User: I have two sequences and want to know which changes improve the binder. The target is a DUF1330 domain-containing protein from Nostocaceae, possibly one domain of a longer chain.
Target: MLIMLYYKLVGHTPVAVNSLLEWQDYLHSVQDSGQHLVAETIVGEAKVSTNFSGFDLTFGDPPLLFETMVLGGPHHGRMQRYSTWEQARFGHDRTVIEVMTTSPPDE
The binder is an 85-residue minibinder.
Starting binder: MTAIEILLYIFEKYRDGGNGEVEFDFDFDDWVKLIKEIYKEYGKELKKYFPESRYKKFMKRAEKNGDYHLAKSILFQFANILMSQ

In silico complex, binder last:
């Protein structure tokens, strides 16, 4: 029984992949091309990183295939998921603002 | 907690996150340590679907770049393989 579904990105559109080995090949290749990376922003000591994860655990309609992670700082470990590239881009920018507005101003 | 118990907890938390939100308190080194412990313990089952040469390539790339997304992807592939047996 499947408990996780795999997708590749063609342009900005997710497309299902039925083979784990095929998906692993895709995942390895995008590390070089960067086509899975939506955005990455440094905010003080934190990094907000948003990409196409390429898998879904929810079995929802639509699936959750993009993710923002906050790495470092007081917001470390926060993660948000999205279904589309456009939602991910918007969510990335929102997350950057949230991380910025909860930090004290630099002197 | 054992490595597999930690993995199942993380997987379920990720799966069940409402509105897509989840939180983790693992840093990069914690994720890498967990991946290596799972592969050591369940390598026989994992190698059927995640050959050792591929695993080493992915781990080398993740560790070189501190790539948190890639590390998580490796771990969740382990979860999928082990829970789909």
Where does it sit?

Reply: On a mixed surface of the target. One part is helical, with Leu20, Leu21, Trp23, Gln24, Asp25, Leu27, His28, Gln31 and Asp32. Another is strand, with Ser49, Asn51, Glu67, Met69 and Gly77 to Arg81. Loop residues such as Ile3, Met4, Tyr6, Phe55 and Leu57 add a greasy patch. The binder covers it with helices 1, 3 and 4 and its first strand. The structures are modelled, and every effect on binding I describe comes from a computed interface score, not an experiment. Each design is compared with the template, the best design so far.

User: Would it be possible for you to tell me how binding shifts, if at all, with the V22S + R61W design?

Reply: In the template, Val22 on strand 1 touches the target's Met79 and pairs with it backbone to backbone. Arg61 on helix 3 lies against Gln31 and forms a salt bridge with Asp32. Binding is predicted to shift downward, so the template stays. Ser22 keeps only the backbone pairing, and Trp61 keeps Gln31 but loses the salt bridge. Losing that charge pair probably hurts, though the two changes can't be separated.

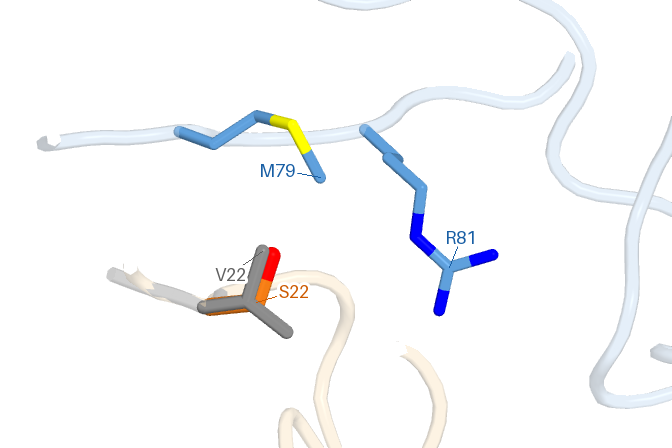
V22S on the binder, with target residues Met79 and Arg81; the old side chain is gray, the new one orange and the target blue. These views use one predicted model apiece and draw its polar contacts as dashes; the discussion ignores those that don't recur across predictions.

User: Would R54K be considered an affinity-maturing change?

Reply: Arg54, on helix 3, contacts the target's Leu21 and Gln24 and pairs with the acid Asp25. The prediction says no: affinity stays about flat, and the template is unchanged. Lys54 still reaches Gln24 and Asp25, and its side chain hydrogen-bonds to the backbone of Leu21. Keeping the positive charge opposite Asp25 likely explains the small effect.

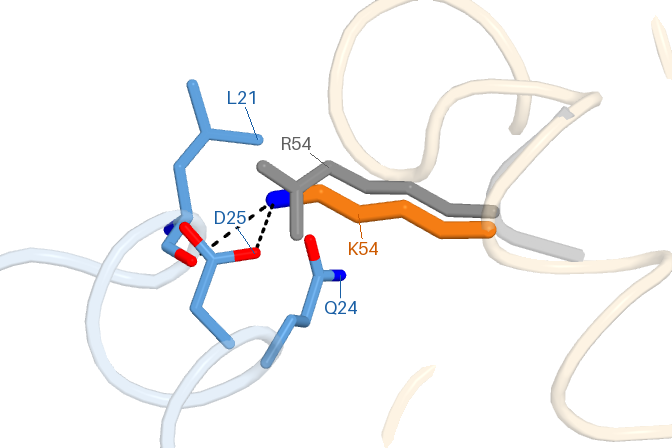
R54K on the binder, with target residues Leu21, Gln24 and Asp25.

User: After Y14R, how well does this binder bind?

Reply: Tyr14, on helix 1, lies against Phe55, Leu57, Met79 and Arg81 of the target. Its side chain hydrogen-bonds to Glu67 and its backbone to Arg81. The design is predicted to bind less well than before, so Tyr14 stays. Arg14 gains a salt bridge with Glu67 but loses Met79, and it brings a second positive charge close to Arg81. That repulsion may outweigh the new pairing.

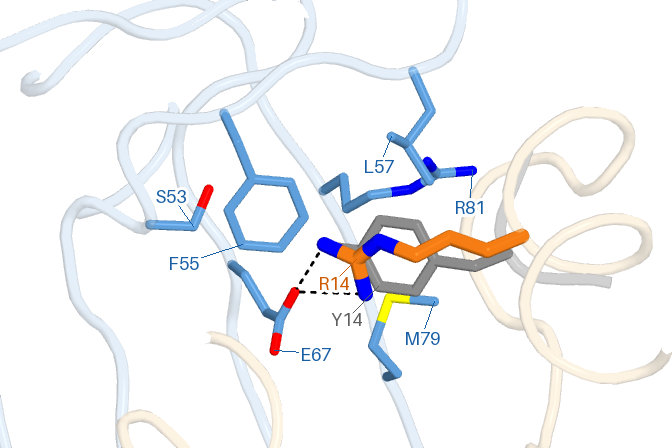
Y14R on the binder, with target residues Ser53, Phe55, Leu57, Glu67, Met79 and Arg81.

User: Would the F76I design bind the target less well than the template?

Reply: Phe76, on helix 4, sits against the target's Met4, Phe55 and Leu57. No, it is predicted to bind about as well, and the template keeps Phe76. Ile76 touches the same three residues. One greasy side chain replaces another on a greasy patch, which probably accounts for the flat result.

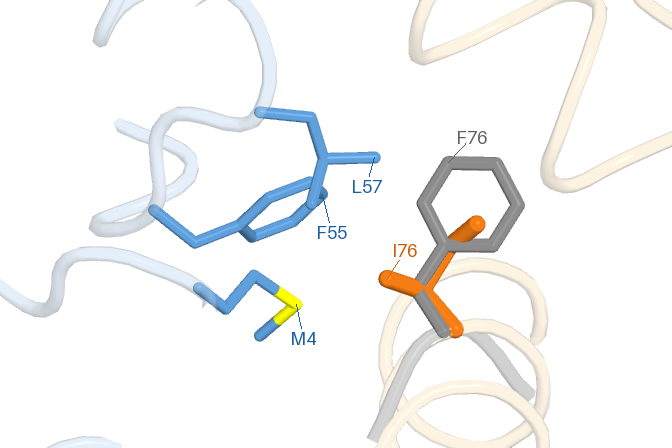
F76I on the binder, with target residues Met4, Phe55 and Leu57.

User: Will E21K let the binder engage the target more strongly?

Reply: Glu21 is in the loop before strand 1, with only slight contact to the target's Met79 and Gln80. The predicted answer is no, about as strongly, so the template stands. Lys21 rests on Gln80 and gains little else. With so little contact on either side of the swap, even a reversed charge seems to matter little here.

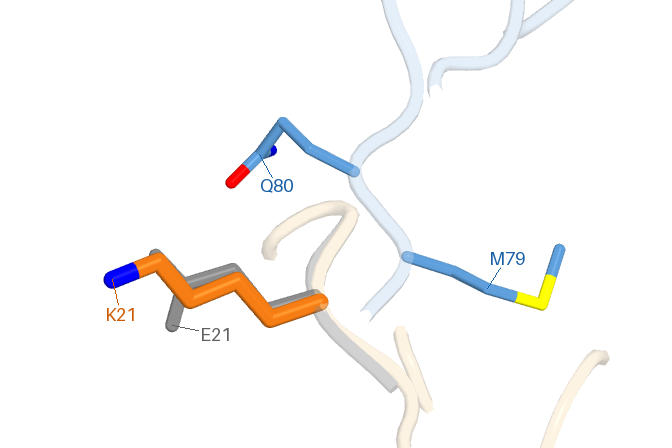
E21K on the binder, with target residues Met79 and Gln80.

User: Back to position 76. Is the F76M design a weaker or stronger partner for the target?

Reply: Phe76 is still in the template, against Met4, Phe55 and Leu57. Apparently neither: the predicted binding is about the same, and Phe76 stays. Met76 holds on to Met4 and Phe55 but gives up Leu57. As with isoleucine, the side chain remains hydrophobic, which seems to be enough.

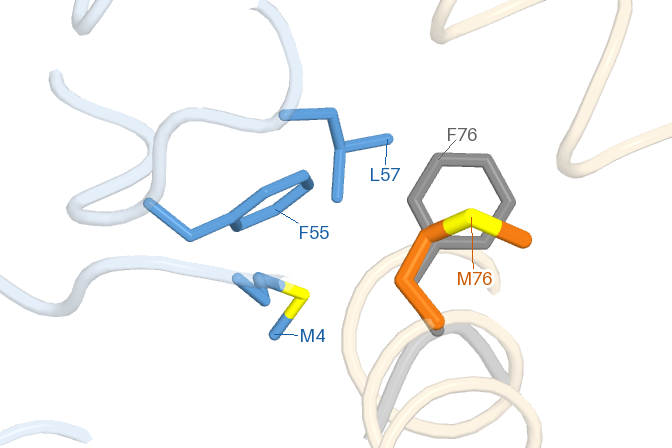
F76M on the binder, with target residues Met4, Phe55 and Leu57.

User: Would it be possible for you to tell me how binding shifts, if at all, with F26Q + D67S?

Reply: Phe26 follows strand 1, and its backbone hydrogen-bonds to the target's His76. Asp67, in the loop before helix 4, only grazes Gln31. The predicted shift is sharply downward, so neither change is kept. Gln26 loses the hydrogen bond to His76, while Ser67 grazes Gln31 just as Asp67 did. These contacts are too few to explain so large a drop. Phe26 may matter more for the binder's own fold, but that is a guess.

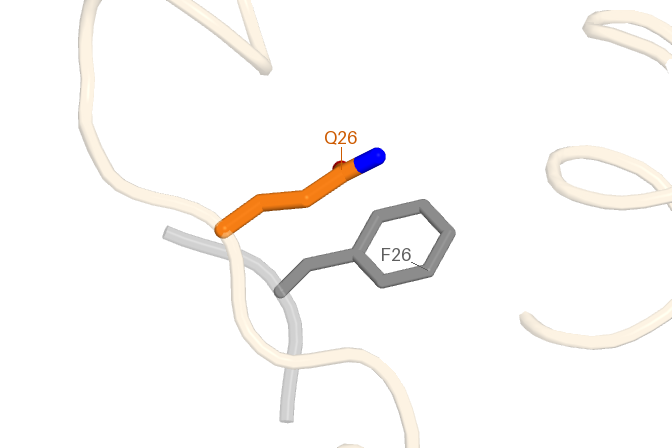
F26Q on the binder, with no target residue close enough to be drawn.

User: Would Q77K be considered an affinity-maturing change?

Reply: Gln77, on helix 4, contacts the target's Leu20 and Trp23 and hydrogen-bonds to Gln24. No, it is predicted to erode affinity badly, and Gln77 remains. Lys77 still touches all three residues, but without the hydrogen bond. Putting a full charge beside leucine and tryptophan is a likely cost.

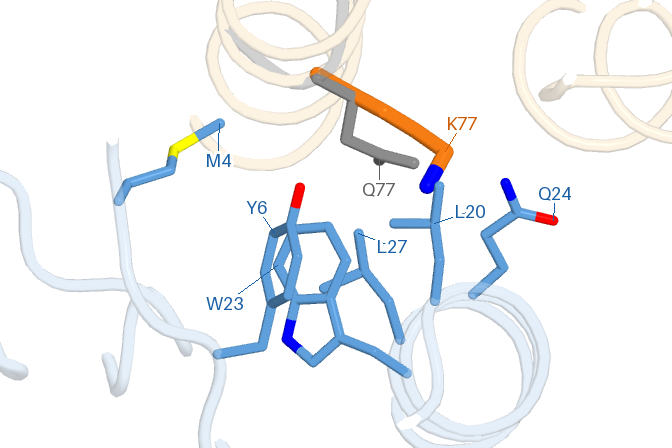
Q77K on the binder, with target residues Met4, Tyr6, Leu20, Trp23, Gln24 and Leu27.

User: After E23Y, how well does this binder bind?

Reply: Glu23, on strand 1, touches the target's Arg78. The design is predicted to bind better than before, so the template now carries Tyr23. The new side chain lies against both Gly77 and Arg78. A broad aromatic ring probably gives this stretch more contact than the smaller acid did. This change was made alone, so the predicted gain belongs to it.

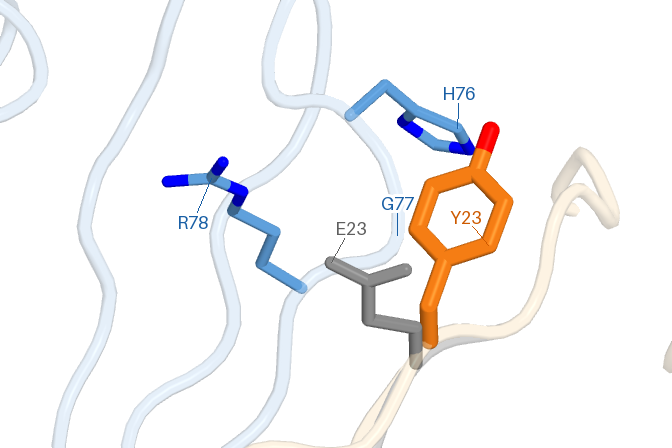
E23Y on the binder, with target residues His76, Gly77 and Arg78.

User: Would the Y14F + R15F design bind the target less well than the template?

Reply: Tyr14 makes the contacts described earlier, including the side-chain hydrogen bond to Glu67. Its neighbor Arg15 lies along the target's Leu57. Yes, less well, according to the prediction, and both residues stay. Phe14 keeps Met79, Arg81 and its backbone hydrogen bond but loses Glu67, Phe55 and Leu57. Phe15 touches Leu57 and Thr58. The missing hydroxyl on residue 14 is a plausible cause, though the paired change leaves it unproven.

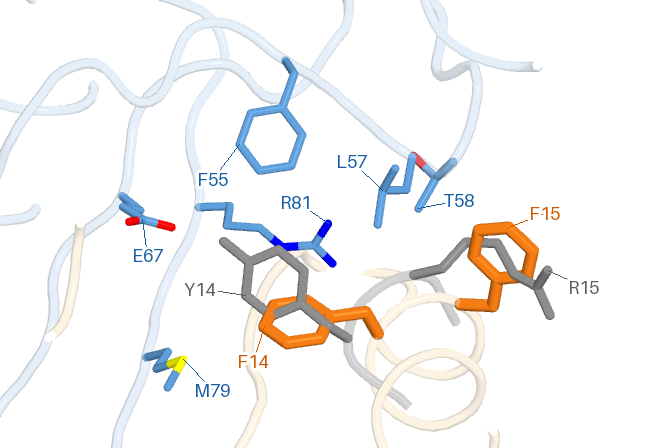
Y14F + R15F on the binder, with target residues Phe55, Leu57, Thr58, Glu67, Met79 and Arg81.

User: Will Q77E let the binder engage the target more strongly?

Reply: In the current template, Gln77 touches Trp23 and hydrogen-bonds to Gln24. No, the predicted engagement is far weaker, and glutamine stays again. Glu77 keeps both contacts and even adds a hydrogen bond to His28, so the contact list doesn't account for the drop. Lysine failed here too, which suggests that a charge of either sign is poorly tolerated in this spot.

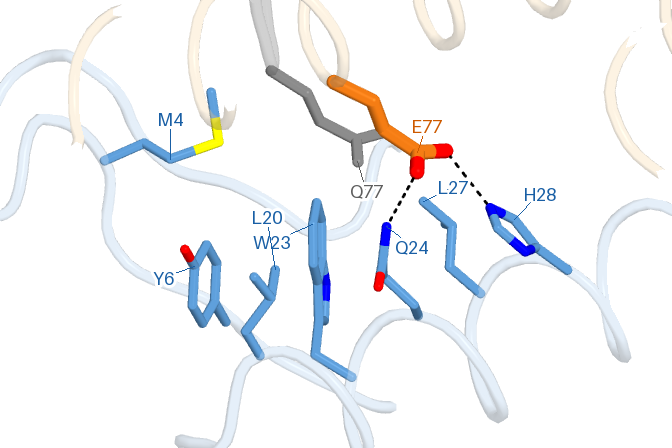
Q77E on the binder, with target residues Met4, Tyr6, Leu20, Trp23, Gln24, Leu27 and His28.

User: Is the K72R design a weaker or stronger partner for the target?

Reply: Lys72, on helix 4, forms a salt bridge with the target's Glu67 and touches Met69 and Met79. Apparently neither, as the predicted binding is about level, and Lys72 stays in the template. Arg72 keeps Glu67 and Met69 but drops Met79. The preserved positive charge opposite Glu67 is the likely reason so little changes.

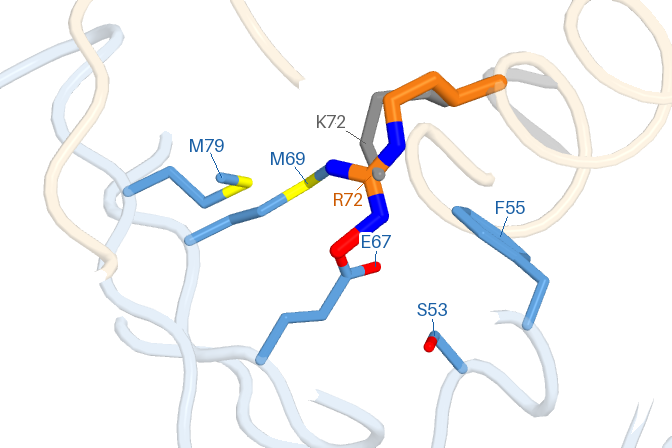
K72R on the binder, with target residues Ser53, Phe55, Glu67, Met69 and Met79.

User: Would it be possible for you to tell me how binding shifts, if at all, with F50P + R61T?

Reply: Phe50, in the loop before helix 3, touches the target's Gln24. Arg61 is the residue that pairs with Asp32 and lies against Gln31. Binding is predicted to shift downward, so both originals are retained. Pro50 still meets Gln24, and Thr61 still meets Gln31, but the salt bridge with Asp32 is gone. That is also what R61W lost, so the charge pair is a reasonable suspect. Each time, though, a second change came along.

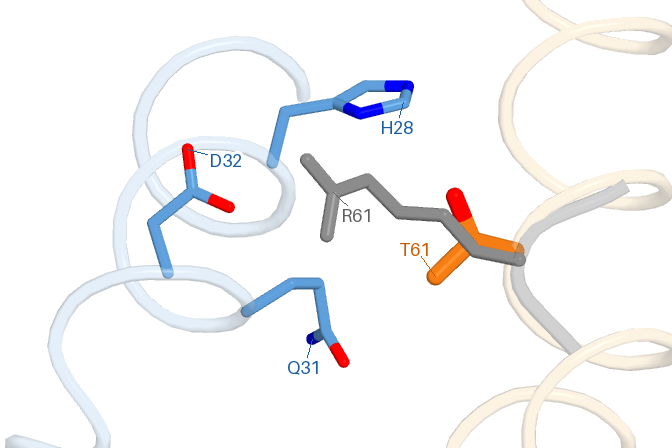
R61T on the binder, with target residues His28, Gln31 and Asp32.

User: Would H69R + Q77Y be considered an affinity-maturing change?

Reply: His69, on helix 4, hydrogen-bonds to the target's Ser49, Asn51 and Glu67 and touches Met69. Gln77 has its contacts with Trp23 and Gln24. No, the pair is predicted to erode affinity severely, and the template is unchanged. Yet Arg69 gains a salt bridge with Glu67 and still bonds to Asn51 and the backbone of Ser49. Tyr77 keeps the Gln24 hydrogen bond and spreads over Tyr6, Leu20 and Trp23. The contacts don't explain the loss; the larger side chains may simply fit poorly.

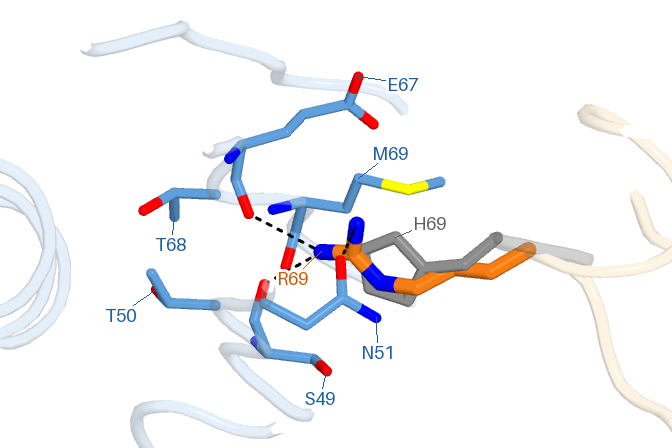
H69R on the binder, with target residues Ser49, Thr50, Asn51, Glu67, Thr68 and Met69.

User: After F11Y + G17A, how well does this binder bind?

Reply: Phe11, on helix 1, sits against the target's Ile3 and Leu57. Gly17, near the end of that helix, is only just within reach of Arg81. The design is predicted to bind better than before, and both changes join the template. Tyr11 keeps both greasy contacts, and its side chain adds a hydrogen bond to the backbone of Ile3. Ala17 makes no steady contact with the target. The added hydroxyl may help, but the pair can't be split.

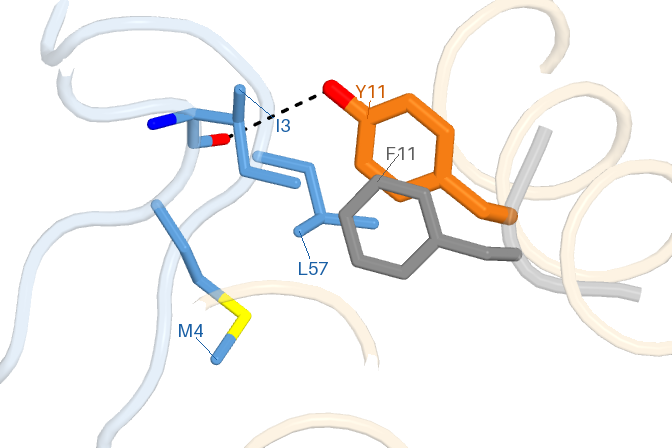
F11Y on the binder, with target residues Ile3, Met4 and Leu57.

User: Would the R54Y + N80D design bind the target less well than the template?

Reply: Arg54 now hydrogen-bonds to Gln24 and the backbone of Leu21, besides its salt bridge with Asp25. Asn80, on helix 4, hydrogen-bonds to Tyr6 and to the backbone of Ile3 and Met4. No, it is predicted to bind better, so the template takes up both changes. Tyr54 covers Leu21, Gln24, Asp25 and His28, with a hydrogen bond to Asp25. Asp80 keeps its bonds to Tyr6 and the Ile3 backbone and also touches Leu2. Broader contact from the tyrosine is one possible reason, but neither change can claim the gain.

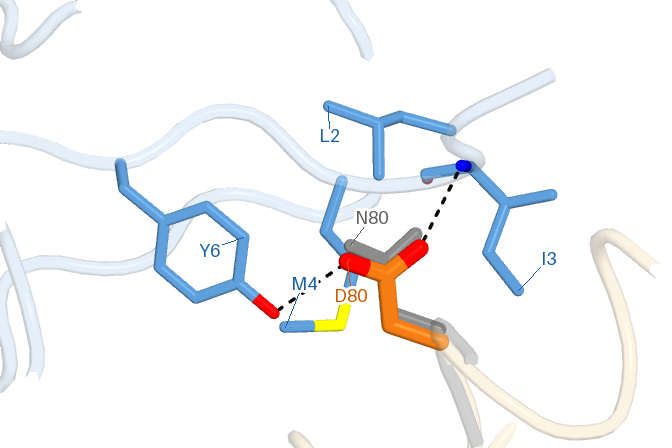
N80D on the binder, with target residues Leu2, Ile3, Met4 and Tyr6.

User: Will L70Y + Q77M let the binder engage the target more strongly?

Reply: Leu70, on helix 4, lies against the target's Leu27 and Gln31. Gln77 touches Leu20 and Trp23 and hydrogen-bonds to Gln24. No, less strongly by the prediction, and both stay as they were. Tyr70 keeps its contacts and adds a hydrogen bond to His28. Met77 reaches Tyr6, Leu20, Trp23 and Gln24 but can't replace the lost hydrogen bond. That loss may contribute, though it can't be the whole story at 77, since glutamate and tyrosine kept the bond and still did badly.

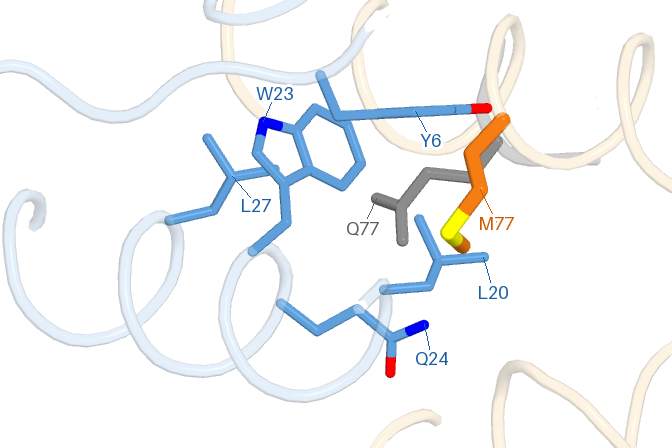
Q77M on the binder, with target residues Tyr6, Leu20, Trp23, Gln24 and Leu27.

User: Is the Y49W + K72R design a weaker or stronger partner for the target?

Reply: Tyr49, on helix 2, meets the target through a backbone hydrogen bond to Gln24. Lys72 holds Glu67 and touches Met69. Apparently neither: predicted binding is about equal, and the template stays put. Trp49 keeps the backbone bond and adds Leu2, while Arg72 keeps Glu67 and Met69 and adds Met79. The main interactions survive, which fits a flat result.

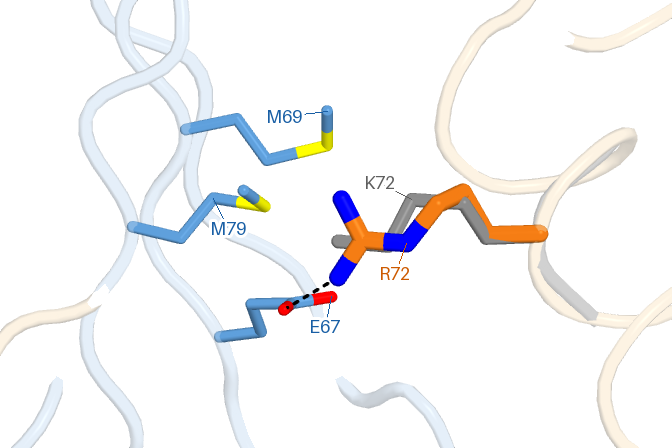
K72R on the binder, with target residues Glu67, Met69 and Met79.

User: Would it be possible for you to tell me how binding shifts, if at all, with R15M + N19Q?

Reply: Arg15 lies along the target's Leu57. Asn19, in the loop after helix 1, touches Leu64, and its backbone hydrogen-bonds to Gln80. Binding is not predicted to shift noticeably, so neither change is adopted. Met15 still covers Leu57, and Gln19 keeps both of its contacts. With the same target residues held, a level outcome is unsurprising.

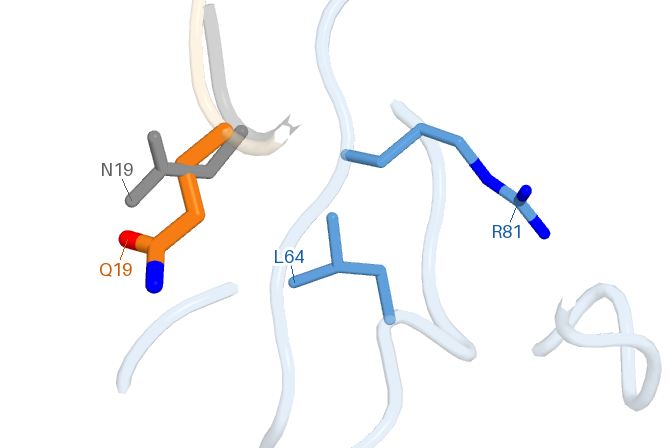
N19Q on the binder, with target residues Leu64 and Arg81.

User: Which design comes out best overall?

Reply: The template as it now stands, with F11Y, G17A, E23Y, R54Y and N80D. It is predicted to bind far better than the starting binder, and its modelled interface is confident.
Best design: MTAIEILLYIYEKYRDAGNGEVYFDFDFDDWVKLIKEIYKEYGKELKKYFPESYYKKFMKRAEKNGDYHLAKSILFQFADILMSQ

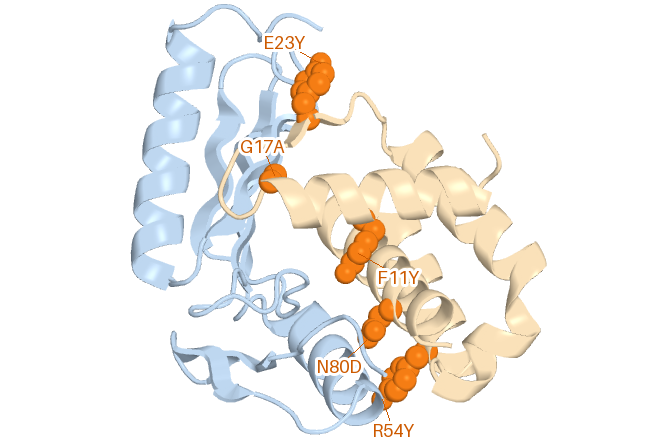
The whole final complex, with the target pale blue, the binder pale orange and the side chains that differ from the start shown as orange spheres.

User: So what does this target want from a binder?

Reply: The predictions favor matching each part of the surface with its own chemistry. Opposite Leu20, Trp23 and Gln24, keep Gln77: lysine and glutamate each did far worse alone, and tyrosine and methionine fell within pairs. Near Glu67 and Arg81, keep Tyr14, since arginine did worse there and phenylalanine did worse alongside a second change. Opposite Glu67, position 72 wants a positive charge, and lysine or arginine serves.

Against Met4, Phe55 and Leu57, position 76 needs a hydrophobic side chain, but not a particular one. By Gly77 and Arg78, an aromatic residue at 23 is the clearest single gain. Tyrosines at 11 and 54 and aspartate at 80 belong to the best design, but they arrived in pairs, so their separate worth is open. The hydrogen bond from Tyr11 to Ile3 is also absent from the final model.

Arg61 facing Asp32 looks worth keeping, and so does Phe26, though each was tested only with another change. Avoid charge at 77 and a second positive group beside Arg81. Don't judge a change by its contact count either: several designs gained contacts and were still predicted to bind worse.